# Mutating a nanobody against a bacterial ABC transporter ATPase

The starting design is a 124-residue nanobody that sits against helices of a bacterial ABC transporter ATPase component, possibly a single domain of it.

Target: MGGYHDARGQQAQSLATKQSKVKSEADVAVTKAETVKRGSNKLSYNLQRELEGLPQRLEELEASLESLQAQVADASFFSQPHDHTQKVLADMAQAEQALEEAFERWEYLEALKNGA

Starting design: DVQLVESGGGLVQPGGSLRLSCAYSGSISNIYAMDWYRQAPGKERELVAGIDVYPFPNADSTNYADSVKGRFTISRDSAKNTVYLQMNSLKPEDTAVYYCNAYVTRRHSSYDYWGQGTQVTVSS

Computed backbone of the complex, before any changes:
Amino acid sequence: MGGYHDARGQQAQSLATKQSKVKSEADVAVTKAETVKRGSNKLSYNLQRELEGLPQRLEELEASLESLQAQVADASFFSQPHDHTQKVLADMAQAEQALEEAFERWEYLEALKNGA
Amino acid sequence: DVQLVESGGGLVQPGGSLRLSCAYSGSISNIYAMDWYRQAPGKERELVAGIDVYPFPNADSTNYADSVKGRFTISRDSAKNTVYLQMNSLKPEDTAVYYCNAYVTRRHSSYDYWGQGTQVTVSS
């Protein structure tokens, strides 16, 4: 699995707002957002927001997963109420899936930014 | 697909308060962020407030336009699949149609879903 990096760059918000506005004319119908593919670094507002936030989000997901794993590893974990233990186990599974998806998404967005 | 239904708009005096709601449904597991936008007559649609949605509830990250910071609060109730915008100390400049947006991501695609909008009018 790839590593993660510190977030960079926080400009182009006004450009992303213009692009988002053009895409938002559709009502409740499903509208696919097109990715930028012209070798440009001008991602839409949401793509830039996502790319800039993913390294920190990965760190937070890893920390959350580690905390949940520590709870499950505690010798008294399965002595706690069933509702609590089921929530912790569900949250842990959700964090594992979210972390995998975030790594894949980050790799894709980085490739898109670099024209790959 | 994600469907969004806004509610809570209306007419209010300057200094008053409103709470907008956005109920979301459909394929919600891939929602990355929920945002409120607004569009006043003759102006471009602008971001008002946003909330990043995580699989874990331990850090909902929020952001605000400078013009509303300290007066508006975005929040989420994941059990009800609803995002709220609490609007306090309303000014005539806040008059606009307010839209809920869901930013949904997949491995190699992205989608914006929009509600129909709810009118907020601040007038004496």

All structures and binding effects here are computed predictions, with no experimental measurement behind them. Numbering is sequential along each chain and follows no antibody scheme.

Binder Asp35 and Asp52 form salt bridges with target Arg49. Binder Tyr32 lies against target Glu50 and Arg57, and binder Tyr54 hydrogen-bonds to target Arg57 and Glu60. The binder's CDR3 loop meets target Asn46, Glu50, Glu104, Arg105 and Tyr108.

Every mutation is in the binder. Each mutant is made from, and compared with, the best design so far.

## 1. Tyr54→Glu and Asp112→Asn

Would I regret ordering this pair?

Result: Probably; predicted binding gets worse. The mutant cannot be placed reliably. Glutamate removes the CDR2 ring that lay against target Arg57 and may repel target Glu60. The CDR3 mutation at 112, beside target Asn46, could also contribute.

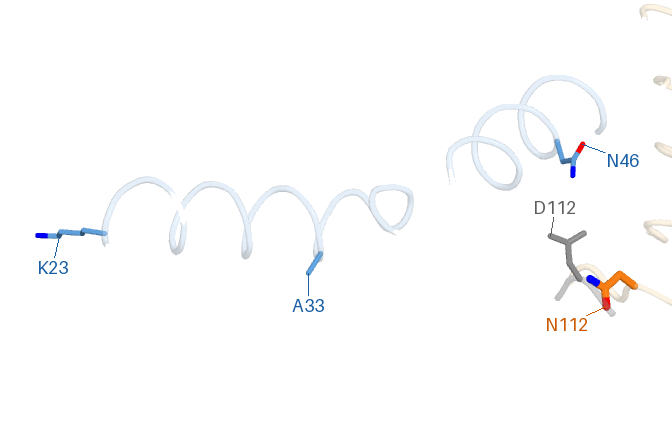
Asp112→Asn (old side chain gray, new orange), with target Lys23, Ala33 and Asn46 in blue. The close-ups each come from a single predicted structure, whose polar contacts are dashed; only those that persist from model to model count as bonds in the text.

## 2. Asp35→Glu and Thr105→Leu

Do these make the binder stick better?

Result: No, predicted binding is far worse. No dependable structure emerges. Glutamate keeps the charge at CDR1 position 35 but may be too long for the bridge to target Arg49, while leucine adds bulk where threonine met target Arg105.

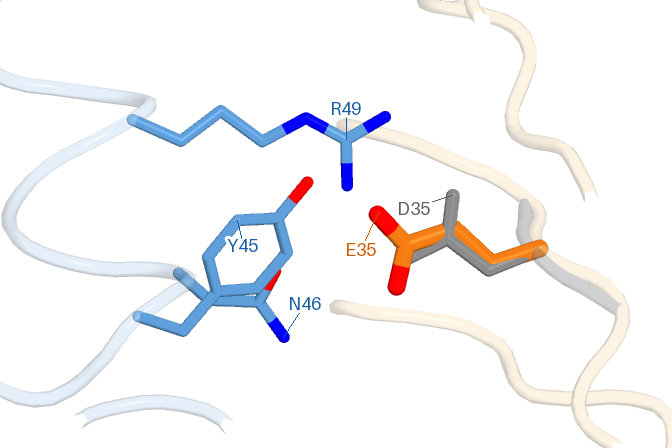
Asp35→Glu laid onto the earlier pose, with target Tyr45, Asn46 and Arg49.

## 3. Tyr32→Trp and His108→Tyr

Is this pair affinity-enhancing, affinity-reducing or affinity-neutral?

Result: Affinity-enhancing in the prediction, and both are carried forward. The binder resettles, and the larger Trp32 ring in CDR1 reaches target Gly53 and Leu54 as well as Glu50 and Arg57. Binder Tyr108 keeps histidine's contact with target Tyr108 and adds a backbone hydrogen bond to it. Either mutation could supply the gain.

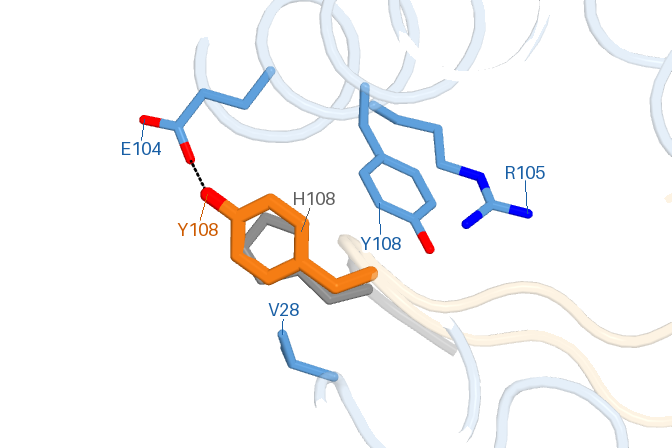
His108→Tyr in the new pose, with target Glu104, Arg105 and Tyr108.

## 4. Pro55→Val

My budget covers only improvements; does this qualify?

Result: It qualifies; predicted binding rises, and Val55 is kept. Proline only grazed target Arg57. In an adjusted pose, valine rests against target Glu60 and Leu61, and its backbone hydrogen-bonds to Glu60. The backbone NH that proline lacks may help in this version of CDR2.

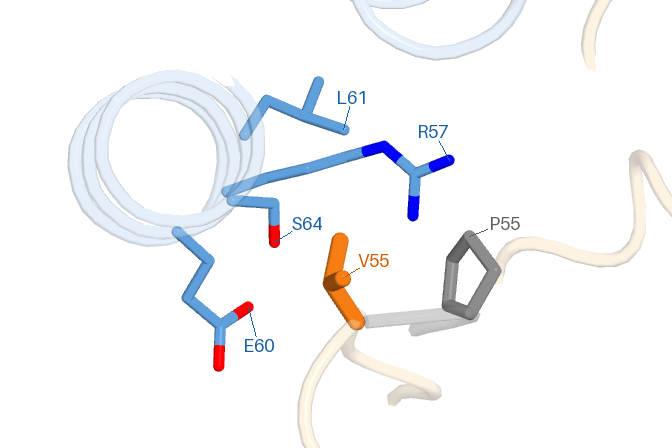
Pro55→Val in the new pose, with target Arg57, Glu60, Leu61 and Ser64.

## 5. Asp35→Glu and Ile51→Ala

Is this an order I would regret?

Result: Probably; computed binding is far worse. The binder's placement becomes uncertain. Ile51 hardly met target Arg49, though shrinking it could loosen the nanobody's fold. This second large loss with Glu35 suggests that the Arg49 bridge needs aspartate's length, but neither mutant isolates that mutation.

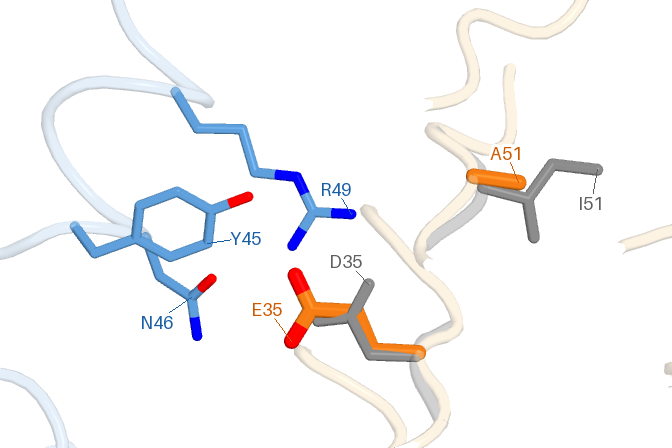
Asp35→Glu and Ile51→Ala laid onto the earlier pose, with target Tyr45, Asn46 and Arg49.

## 6. Ala59→Val

Does this tighten binding?

Result: No, it is predicted to weaken it. Alanine in CDR2 skimmed target Gln56 and Glu60, whereas valine finds no lasting partner. Binder Tyr54 and Val55 lose their hold on Glu60, although Tyr54 gains a hydrogen bond to target Arg57. The branched side chain may displace the loop.

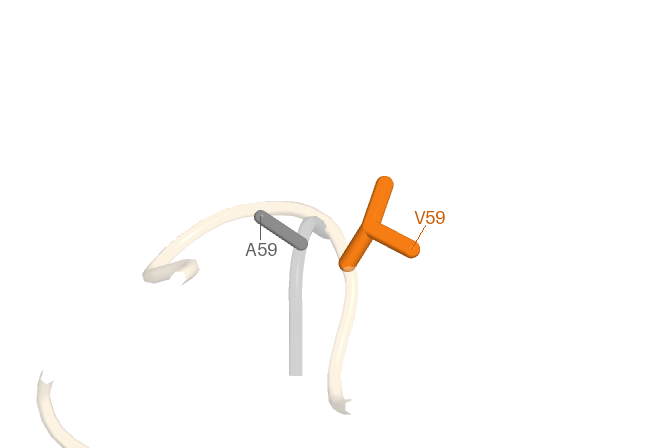
Ala59→Val in the new pose, with no target residue close enough to draw.

## 7. Ser110→Thr

How should its effect on affinity be categorised?

Result: Affinity-reducing, as modelled. Serine in CDR3 lightly touched target Leu47 and Arg105. Threonine hydrogen-bonds to Arg105, but the binder moves and its Arg107 loses a salt bridge to target Glu101. These contacts alone do not clearly explain the loss.

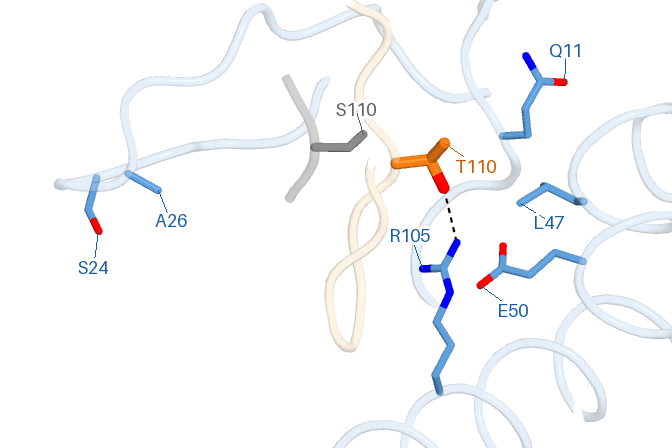
Ser110→Thr, with target Leu47, Glu50 and Arg105.

## 8. Thr105→Pro

Does this earn a place in a budget for better binders?

Result: It doesn't; predicted binding goes down. Proline keeps threonine's contact with target Glu50 but loses target Arg105. Other CDR3 residues gain hydrogen bonds to Arg105, yet binder Tyr54 loses its packing against target Gln56, Arg57 and Glu60. A stiffer backbone may tilt the whole binder.

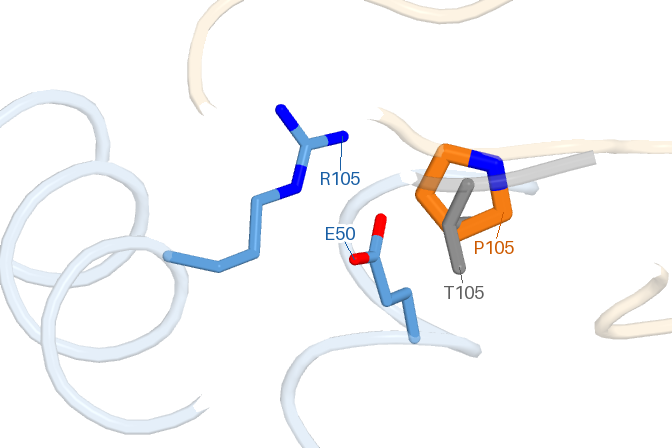
Thr105→Pro in the new pose, with target Glu50 and Arg105.

## 9. Trp32→Ile

Would I regret this one, binding-wise?

Result: Not really; predicted binding is about the same, and Trp32 stays. Isoleucine gives up target Gly53 but still spans Glu50 and Arg57, while binder Arg107 and Ser110 gain hydrogen bonds to target Arg105. A nonpolar surface against the carbon stems of Glu50 and Arg57 may be enough.

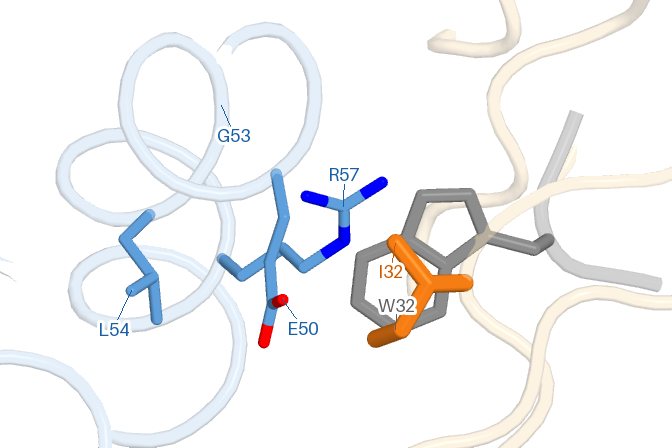
Trp32→Ile, with target Glu50, Gly53, Leu54 and Arg57.

## 10. Asp35→Ser

Does this help the binder hold the target?

Result: No, modelled binding is far worse. No trustworthy pose remains. Short, neutral serine cannot form the salt bridge to target Arg49, so this single mutation points to that bridge as an anchor.

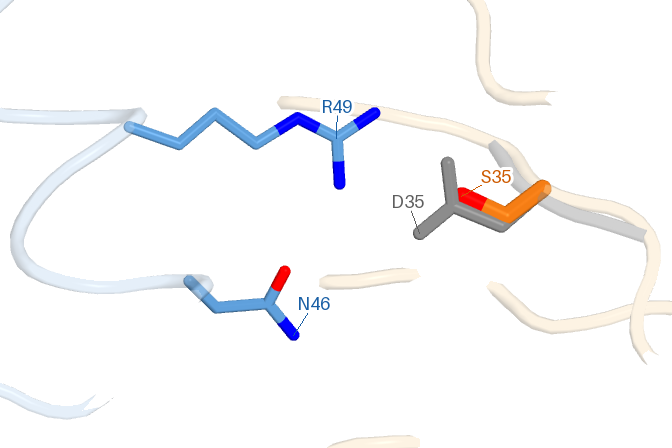
Asp35→Ser laid onto the earlier pose, with target Asn46 and Arg49.

## 11. Trp32→Tyr

Is this reversal enhancing, reducing or neutral?

Result: It reduces predicted affinity. Tyrosine keeps target Glu50 but loses Gly53 and Arg57, and binder Tyr54 and Val55 lose contacts with target Glu60. This suggests that tryptophan contributed to the gain in mutant 3. Since the smaller isoleucine is tolerated, size alone is an unlikely explanation.

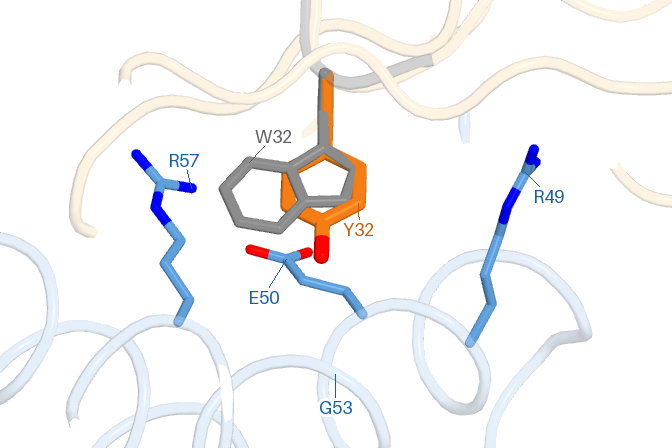
Trp32→Tyr in the new pose, with target Arg49, Glu50, Gly53 and Arg57.

## 12. Gly50→Arg

If I pay only for gains, does this qualify?

Result: It doesn't; predicted binding falls sharply. The complex has no well-defined arrangement. Glycine in CDR2 sat just within reach of target Arg49, so a long, positive side chain probably crowds and repels that arginine.

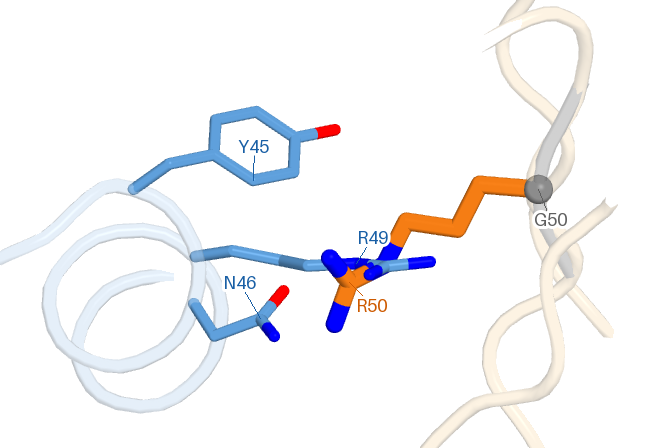
Gly50→Arg laid onto the earlier pose, with target Tyr45, Asn46 and Arg49.

## 13. Ile51→Val and Arg107→Ile

Would I be sorry to order these?

Result: Not really; computed binding is roughly unchanged, and neither is kept. Position 51 still just brushes target Arg49. Ile107 loses arginine's salt bridges to target Glu101 and Glu104 but stays against both, adding contact with target Leu15 and a backbone hydrogen bond to target Arg105. These gains may offset the lost charge pairing.

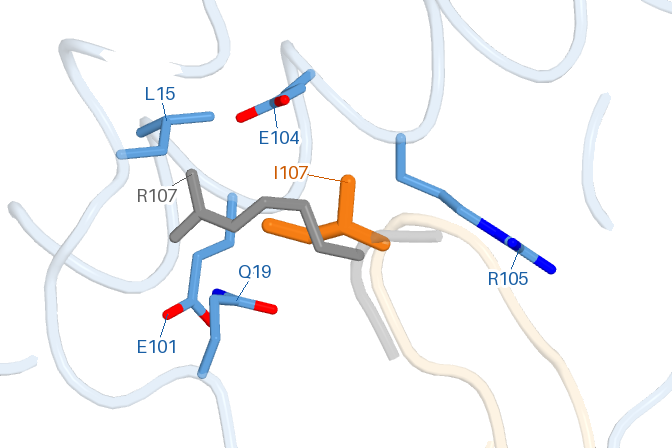
Arg107→Ile in the new pose, with target Leu15, Glu101, Glu104 and Arg105.

## 14. Tyr54→Ser and Tyr111→Glu

Does this pair make the binder stick better?

Result: Yes, predicted binding improves, and both are carried forward. Tyr54 covered target Gly53, Gln56, Arg57 and Glu60. Serine instead hydrogen-bonds to Glu60, and binder Phe56 now reaches target Ser64, perhaps because CDR2 can settle closer. Position 111 has no persistent target contact before or after, but its contribution cannot be excluded.

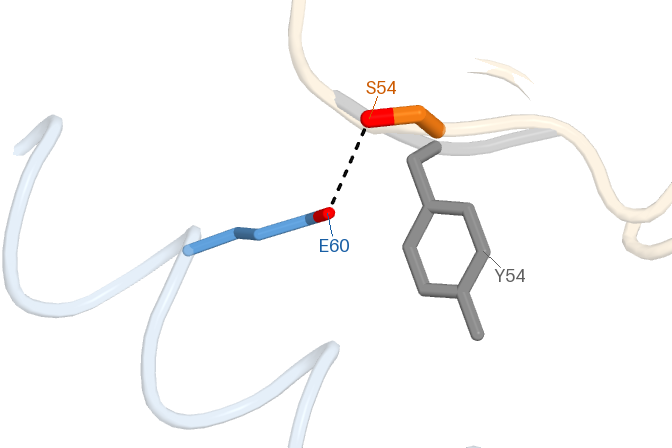
Tyr54→Ser in the new pose, with target Glu60.

## 15. Gly50→Thr and Asp52→Glu

Which affinity category fits this pair?

Result: Affinity-reducing, by prediction. Thr50 gains a hydrogen bond to target Arg49, but Glu52 merely leans on that arginine where aspartate formed a salt bridge. Added bulk at either position may spoil the geometry of the charge pair.

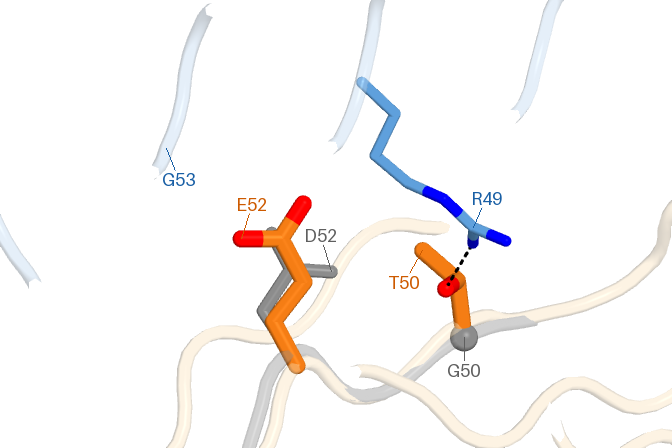
Gly50→Thr and Asp52→Glu in the new pose, with target Arg49 and Gly53.

## 16. Trp32→Tyr and Arg106→Gln

Do these qualify for a budget limited to improvements?

Result: They don't; expected binding goes down. Tyrosine hydrogen-bonds to the backbone of target Glu50 but loses target Gly53 and Leu54, and binder Thr105 leaves Glu50. Gln106 preserves the backbone hydrogen bond to target Arg105. Given mutant 11, position 32 is the likelier cause.

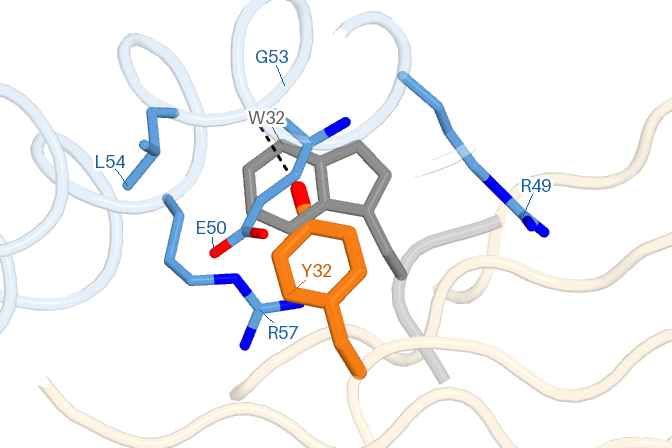
Trp32→Tyr, with target Glu50, Gly53, Leu54 and Arg57.

## 17. Val55→Pro and Glu111→Asp

Is this pair something I'd regret ordering?

Result: Not really; predicted binding stays about level, and neither is kept. Proline trades target Glu60 and Leu61 for Arg57, and binder Ser54 loses its bond to Glu60. Binder Phe56 picks up Leu61, which may compensate. Position 111 still has no steady partner. Valine's earlier advantage seems to depend on the surrounding sequence.

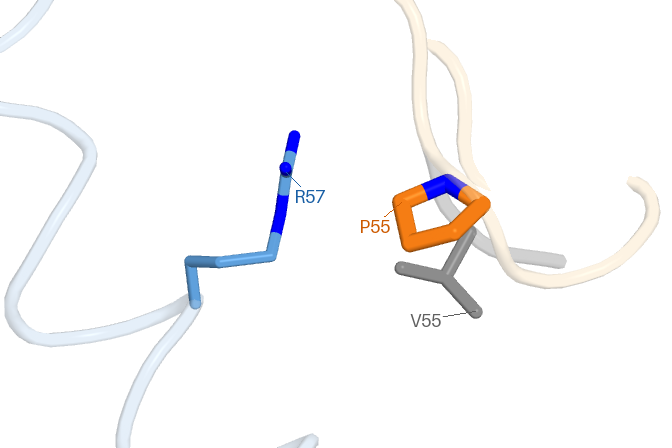
Val55→Pro in the new pose, with target Arg57.

## 18. Trp32→Gln

Does this strengthen binding?

Result: No, predicted binding is worse. Glutamine keeps target Arg57 but loses Glu50, Gly53 and Leu54, and binder Val53 loses its backbone hydrogen bond to Arg57. A flexible, polar side chain probably covers this helix face poorly.

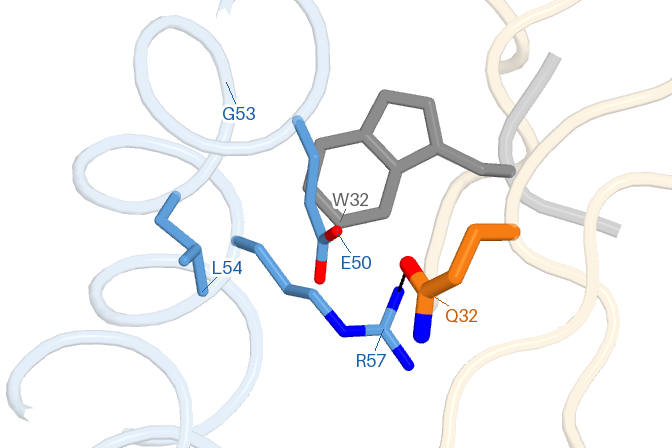
Trp32→Gln, with target Glu50, Gly53, Leu54 and Arg57.

## What this target wants

The best design overall is mutant 14, predicted to bind far better than the start. It carries Tyr32→Trp, Tyr54→Ser, Pro55→Val, His108→Tyr and Tyr111→Glu.

Final design: DVQLVESGGGLVQPGGSLRLSCAYSGSISNIWAMDWYRQAPGKERELVAGIDVSVFPNADSTNYADSVKGRFTISRDSAKNTVYLQMNSLKPEDTAVYYCNAYVTRRYSSEDYWGQGTQVTVSS

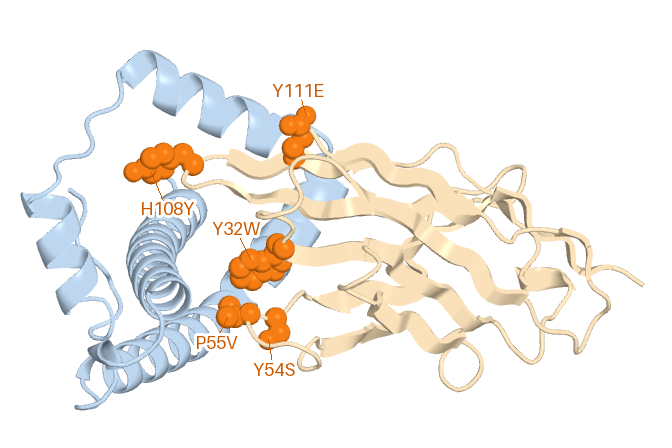
The final complex, with the target pale blue, the binder pale orange and side chains that differ from the start as orange spheres.

The predictions favor aspartates at binder positions 35 and 52 to hold target Arg49, with Gly50 leaving room beside it. At position 32 they favor a hydrophobic side chain between target Glu50 and Arg57: tryptophan and isoleucine both fare better than tyrosine or glutamine.

Near target Glu60, the favored CDR2 has Ser54, Val55 and a small Ala59, although serine is tested only alongside Glu111 and valine's benefit varies with context. In CDR3, binder Tyr103 and Thr105 meet target Glu50, Arg107 pairs with target Glu101 and Glu104, and Tyr108 lies against target Tyr108. The charge at 107 appears replaceable.

The predictions argue against lengthening or removing the aspartates, crowding target Arg49, or introducing Val59, Pro105 or Thr110. A new hydrogen bond is no guarantee of better predicted binding when contacts are lost elsewhere.